Engineer: How does a small protein grip a surface crowded with long, flexible, positively charged side chains? This site on archaeal 30S ribosomal protein S17 is a stretch of strands and loops rich in arginine and lysine, and a partner has to compete with water for them. Our candidate is a 91-residue minibinder.

Target sequence: MVEECSDPKCPVHGALRVRGTVRQAKVVRSKERNSATVEIPRIQKVRKYGRFEKRRSRLHVHVPKCMKVEEGESVEIGECRKLSKTKSHVIVKKV

Starting binder: SDIRIEVDEVREELEDGEPVVVVYVRIRNDDGEYWDLAPRLPGKDPEVEFRDGKIIVTAGDHTVEATEEELAELFPDEPEVLEGILDFLNN

Backbone model:
């Protein structure tokens, strides 16, 4: 039978809406249940001088109950409403 | 969470034999999340100021500013982070 996800914070199976553009990130820690820490890789340099460029970022994200992720895996994340004190992003799929 | 902004790293490079610096400015909260911004300037021995709603980086005769408008362009999908950045820069 199908694997069901009862996670209300799942962007696919629950009611959680993801805002804006999803971004690729790499899992750097996943020791907690339904949570992971990810890093967004360096943004490609588009100017030689004169402007601030966004580089590496590190964020805490919700892992839907229907997913398991390991350190080193690539995932897509999206911003959502504040899910807890520390999380406002969710993994939407594995890449 | 309260946003803090600090200089994380300065990297020195050479371009055509001339000194260039990349100044890594780390925006972080109390929860271990961070966002790095890194302007690239000719020169060396950079100085960084956080005031008047701006991040200001100077190296030699060159100055680069991240204004509120530029910061909003850098954080289009993270309005709470942007708000915290501006609160830090205006206090």
């Amino acid at each position: 039978m199908v694997e069901e996800c009862s996670d209300p914070k799942c962007p696919v199976h629950g009611a959680l809406r993801v805002r804006g553009t999803v971004r690729q990130a790499k899992v750097v820690r996943s020791k907690e249940r339904n949570s992971a820490t990810v890093e967004i890789p360096r943004i490609q340099k588009v100017r030689k001088y004169g402007r601030f460029e966004k580089r590496r970022s590190r964020l805490h994200v919700h892992v839907p109950k229907c997913m398991k992720v390991e350190e080193g895996e690539s995932v897509e994340i999206g911003e959502c409403r504040k899910l807890s004190k520390t999380k406002s992003h969710v993994i939407v799929k594995k890449v | 969470s309260d946003i803090r902004i600090e200089v994380d790293e300065v990297r020195e490079e050479l371009e055509d034999g001339e000194p260039v610096v990349v100044v890594y400015v780390r925006i972080r909260n109390d929860d271990g999340e961070y966002w790095d911004l890194a302007p690239r300037l000719p020169g060396k021995d950079p100085e960084v100021e956080f005031r008047d709603g701006k991040i200001i980086v100077t190296a030699g005769d060159h100055t680069v500013e991240a204004t509120e408008e530029e910061l909003a362009e850098l954080f289009p999908d993270e309005p709470e982070v942007l708000e915290g950045i501006l609160d830090f820069l205006n206090n």

Analyst: Every structure and outcome here reflects a computed view of the interface, and none is a laboratory measurement. Each round compares one substitution with the reference, the best design so far.

Engineer: The first round is L14E, in the binder's first strand. The starting design has no reliable placement on the target, so L14 has no assignable partner. Would the variant outcompete the reference?

Analyst: Plausibly not; the predictions look evenly matched. E14 makes no consistent contact with the target, which may be why the added negative charge brings nothing. L14 stays.

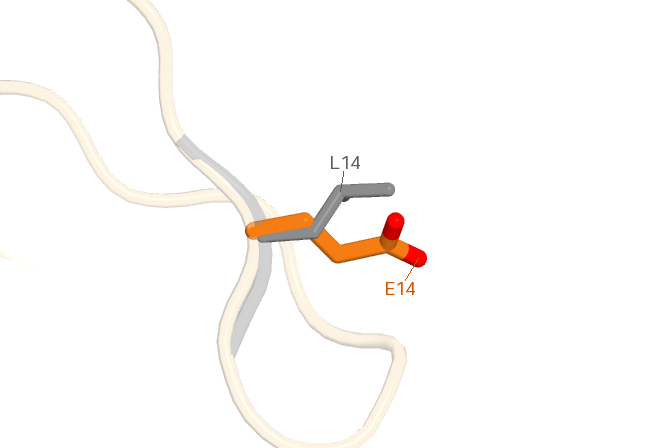
L14E, with the old binder laid onto the new pose, the old side chain gray and the new one orange; target residues, blue in other close-ups, are too distant to be drawn. Only one of the repeated predictions is pictured each time, with dashes for its possible hydrogen bonds; the text counts only contacts that most of the models share.

Engineer: Binder E65, in the sixth strand, also has no defined partner. Does E65K improve or worsen binding?

Analyst: Neither; it is predicted to be neutral. The binder's position remains uncertain after the charge reversal, and the substitution is dropped.

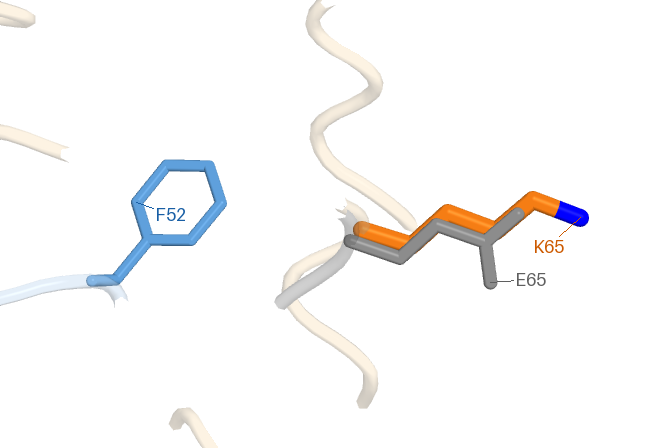
E65K in the binder, shown with target F52.

Engineer: Does E33D, at a third-strand position with no established contacts, strengthen binding?

Analyst: No, predicted binding gets weaker. Aspartate keeps the charge but is shorter and generally less suited to strands. That could matter, though there is no dependable complex to confirm it.

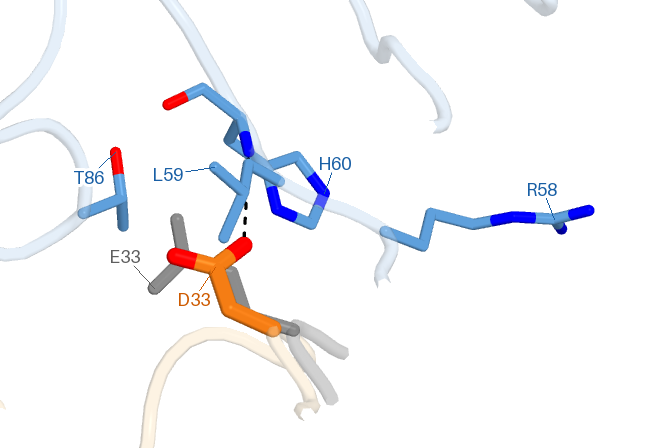
E33D in the binder, shown with target R58, L59, H60 and T86.

Engineer: Binder E70 lies in the first helix, its partners unknown. Is the E70W variant a poorer binder than the reference?

Analyst: Yes, it is predicted to be poorer. Trading an acid for a large aromatic ring leaves the docking unresolved, so no contact explains the loss.

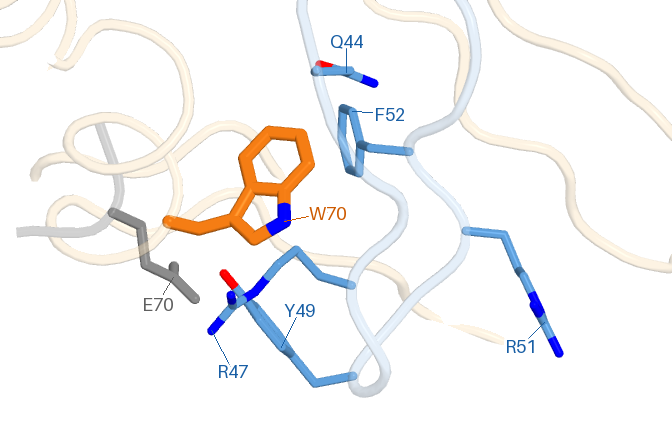
E70W in the binder, shown with target Q44, R47, Y49, R51 and F52.

Engineer: L37F enlarges a nonpolar residue in the binder's third strand, again without known contacts. Would it outcompete the reference?

Analyst: No, it would be expected to lose. The variant has no settled placement either, and the cause is unclear.

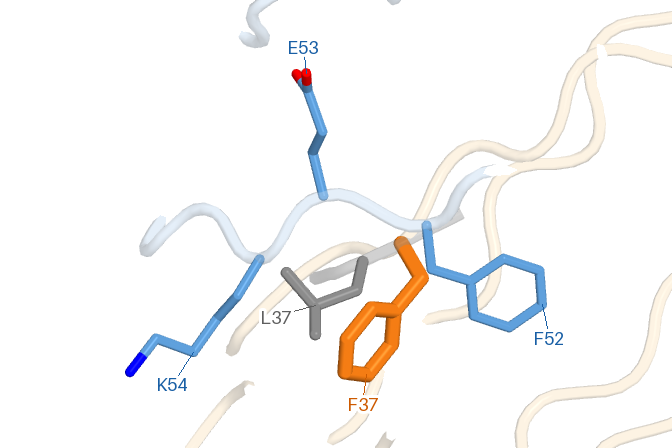
L37F in the binder, shown with target F52, E53 and K54.

Engineer: Binder Y24, in the second strand, has no assigned partner. Can you tell me whether Y24R improves or worsens binding?

Analyst: It worsens predicted binding. Adding positive charge against a basic target may be unfavorable, but the complex is too uncertain to identify a particular repulsion.

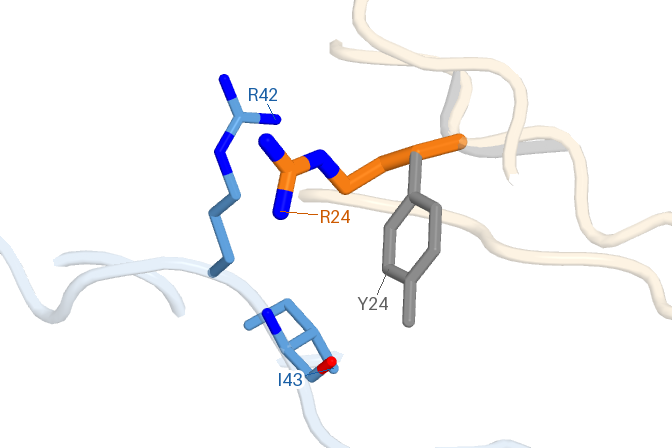
Y24R, with the old binder laid onto the new pose, shown with target R42 and I43.

Engineer: D36I replaces a third-strand acid whose contacts are undefined. Does it strengthen binding?

Analyst: No, modelled binding weakens, and the binder still lacks a clear position. Losing a negative charge could reduce its attraction to this target.

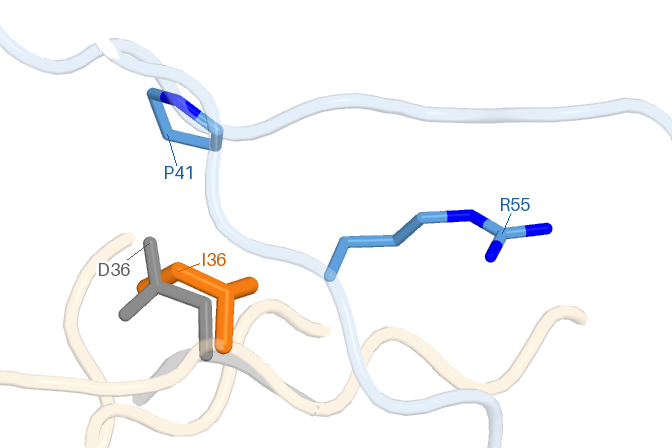
D36I, with the old binder laid onto the new pose, shown with target P41 and R55.

Engineer: F75 sits in a binder loop, with no partner we can name. Does F75E make a poorer binder?

Analyst: Yes, according to the prediction. No trustworthy arrangement emerges to explain it, but extra negative charge alone seems insufficient. The starting design remains the reference.

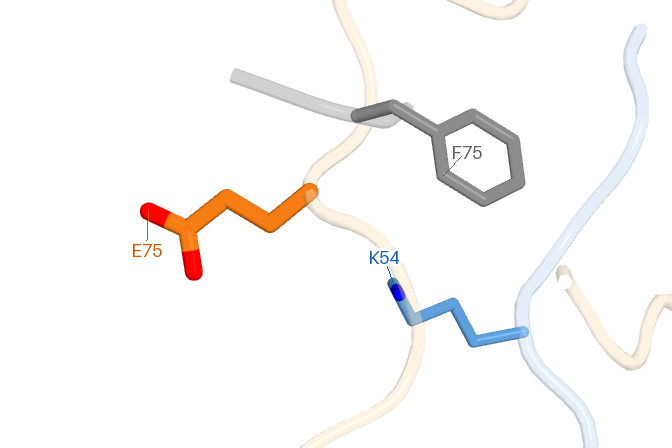
F75E, with the old binder laid onto the new pose, shown with target K54.

Engineer: Binder P39, in the third strand, likewise has no defined contacts. Would P39V outcompete the reference?

Analyst: Yes, it is predicted to. The binder now has a definite placement, with V39 resting against target G50, R51 and F52. Proline lacks a backbone NH and restricts strand geometry, whereas valine favors strands and offers a nonpolar surface. The gain may come from a more regular strand, from packing against that target loop, or both. P39V is carried forward into the new reference.

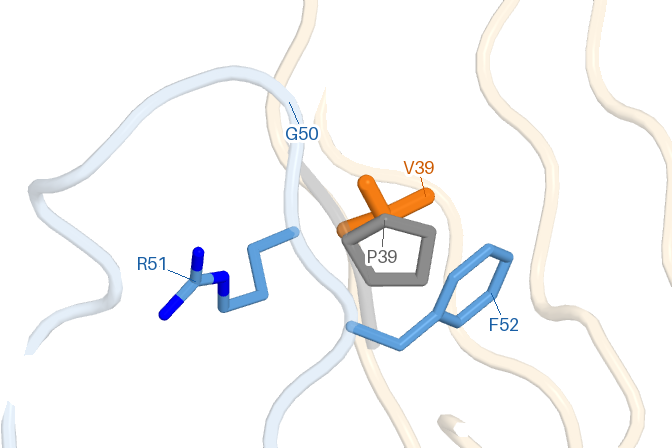
P39V in the binder, shown with target G50, R51 and F52.

Engineer: In this reference, binder E33 lies against target L59 and H60 and hydrogen-bonds to the H60 backbone. Does E33Y improve or worsen binding?

Analyst: It worsens computed binding. Y33 touches H60 but loses the hydrogen bond and the L59 contact. Neighboring binder Y34 loses its packing on target R56 and its backbone pairing with R58. Binder D8 and R26 gain salt bridges to target R42 and E39 respectively, though R26 also nears the like-charged R42. Loosening this end of the third strand probably outweighs those bridges.

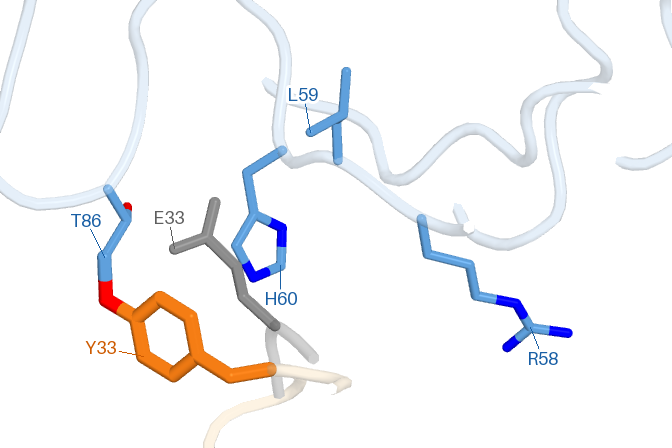
E33Y in the binder, shown with target R58, L59, H60 and T86.

Engineer: Binder R26, in the second strand, sits near another positive charge, target R56. Does R26L strengthen binding?

Analyst: No, predicted binding stays about the same. L26 removes that repulsion and leans on target R58. Binder D8 gains salt bridges to target R42 and R58, and binder R11 hydrogen-bonds to the R42 backbone. However, binder E33 loses its packing on target H60, while Y34 loses its hydrogen bond to target E39 and its packing on R56. The changes may cancel, and R26 stays.

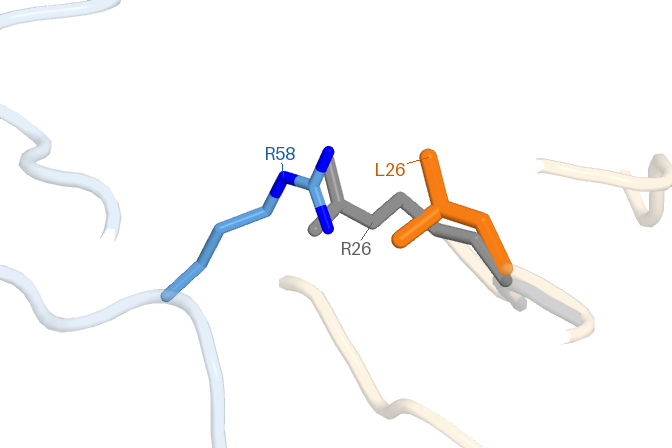
R26L, with the old binder laid onto the new pose, shown with target R58.

Engineer: On the same strand, binder V22 touches target V46. Is V22T a poorer binder than the reference?

Analyst: No, it is modelled as equivalent. Threonine has nearly valine's shape and still meets V46, which probably explains the tolerance, although binder R40 loses its packing against target K48. V22 is retained.

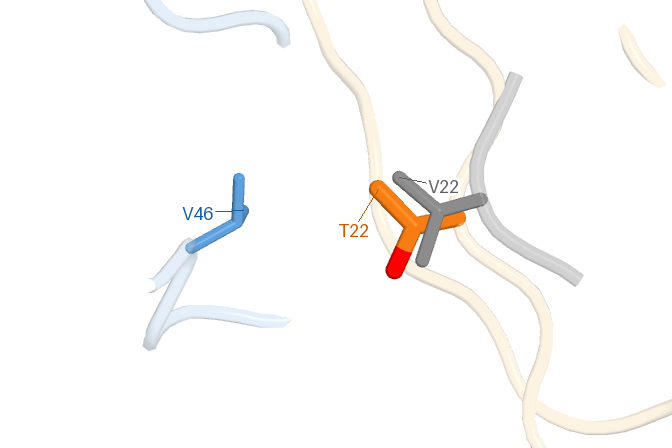
V22T in the binder, shown with target V46.

Engineer: Binder Y34, in the third strand, hydrogen-bonds to target E39 and R56, lies along R56, S57 and R58, and pairs backbones with R58. Would Y34H outcompete the reference?

Analyst: No, it is expected to lose. H34 keeps only the packing against R58, and binder D36 loses its packing on target R56. Histidine seems to retain a ring's bulk without reproducing tyrosine's hydrogen bonds or supporting the backbone pairing.

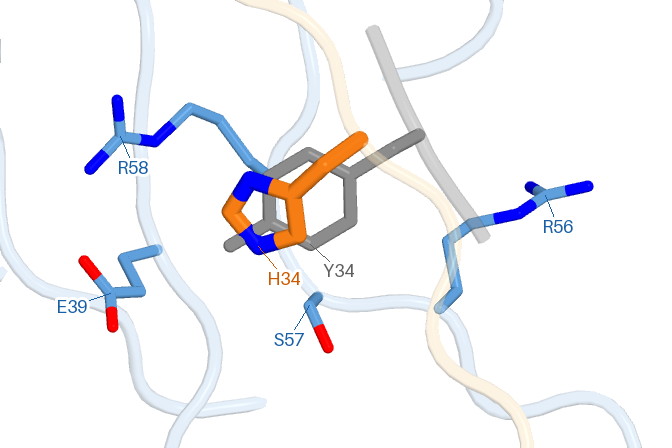
Y34H in the binder, shown with target E39, R56, S57 and R58.

Engineer: Binder I55, in the fifth strand, contacts target F52. Does I55M help or hurt?

Analyst: Neither; the prediction looks neutral. Methionine also meets F52, suggesting that either nonpolar side chain can cover this part of the ring. The reference keeps I55.

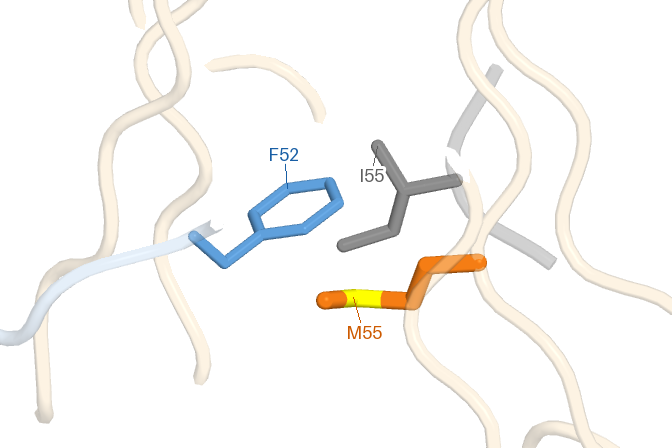
I55M in the binder, shown with target F52.

Engineer: D36I comes up again, now alongside V39. Here binder D36 packs against target R55 and R56, pairs backbones with both, and forms a salt bridge with R56. Does the substitution strengthen binding?

Analyst: No, predicted binding becomes far weaker, and the binder loses its well-defined placement. Isoleucine suits strands but cannot pair with arginine's charge. Since it loses in both backgrounds, the likely lesson is that the carboxylate helps hold this strand against the basic surface.

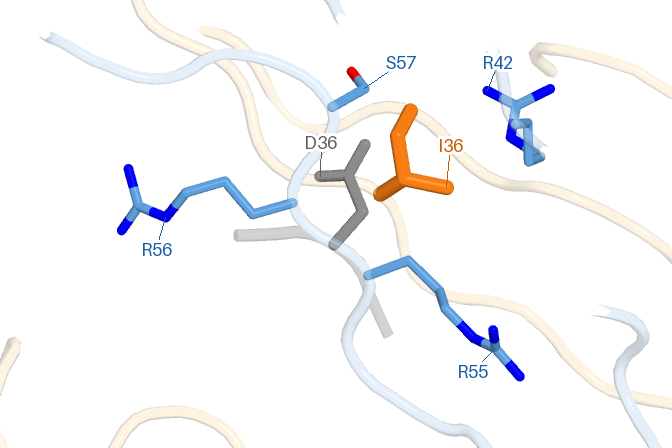
D36I in the binder, shown with target R42, R55, R56 and S57.

Engineer: Y34A removes the binder ring that lies along target R56 through R58, together with its hydroxyl group. Is that variant a poorer binder than the reference?

Analyst: No, it is predicted to be a far better one. A34 keeps the packing and backbone pairing with target R58 and adds backbone hydrogen bonding with S57. Binder D8 gains a salt bridge to target R42. Binder R26 gains one to target E39, while trading its closeness to R56 for closeness to R42. Binder D36 gives up its backbone bond and packing with R56.

My inference is that a small side chain lets the strands settle into a better pairing. Tyrosine may partly repay its bulk through hydrogen bonds, histidine keeps bulk without them, and alanine avoids the cost. The same new salt bridges appear with E33Y, which loses, so they are unlikely to explain the gain alone. Y34A is kept.

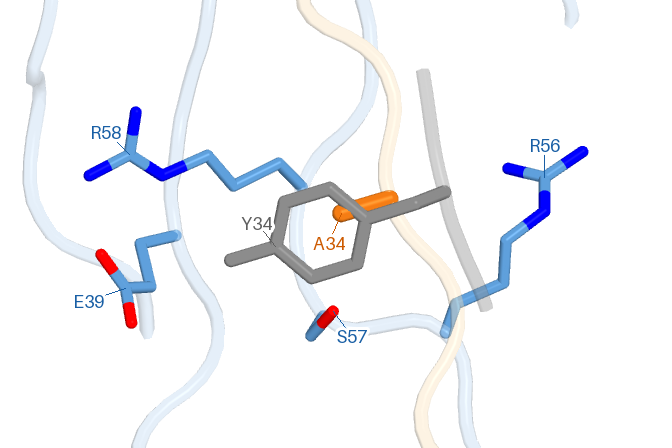
Y34A in the binder, shown with target E39, R56, S57 and R58.

Engineer: Which design comes out best overall?

Analyst: The one carrying P39V and Y34A. Its interface is confidently modelled, and it is predicted to bind far better than the start.

Final binder: SDIRIEVDEVREELEDGEPVVVVYVRIRNDDGEAWDLAVRLPGKDPEVEFRDGKIIVTAGDHTVEATEEELAELFPDEPEVLEGILDFLNN

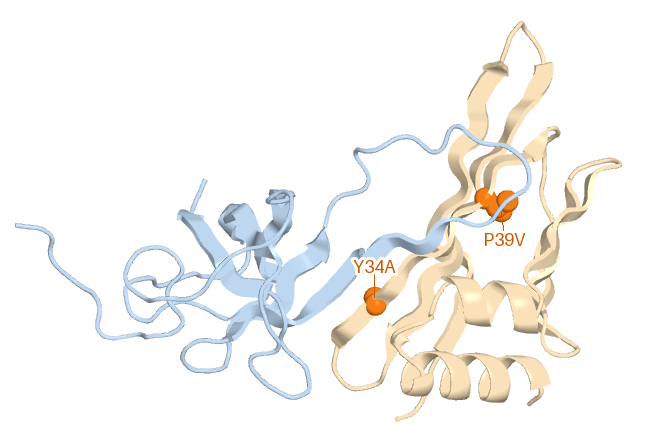
The whole final complex, with the target pale blue, the binder pale orange and the substituted side chains V39 and A34 as orange spheres.

Engineer: So what does this target want from a binder?

Analyst: The predictions favor a strand that pairs with the target's backbone. Binder A34 bonds to target S57 and R58, D36 to R55, A38 to E53, and R40 to G50. Along that strand they favor small alanine at 34, strand-forming valine at 39, glutamate at 33 beside target H60, and aspartate at 36, which in the final model forms a salt bridge with target R42.

Nonpolar groups cover the neighboring loop. Binder L37, V39, I55, V57, V64 and A66 gather around target F52, V20 and P42 meet target Y49, and V22 meets target V46. Binder acids D8 and E9 pair with target R42, and E78 with target K54. Most of these supporting positions are untested individually, though methionine at 55 and threonine at 22 look tolerated.

The predictions disfavor proline at 39, the rings tried at 33 and 34, and especially isoleucine in place of the acid at 36. The acids added at 14 and 75 bring no predicted gain, so negative charge seems most useful where a well-paired strand holds it against a specific partner.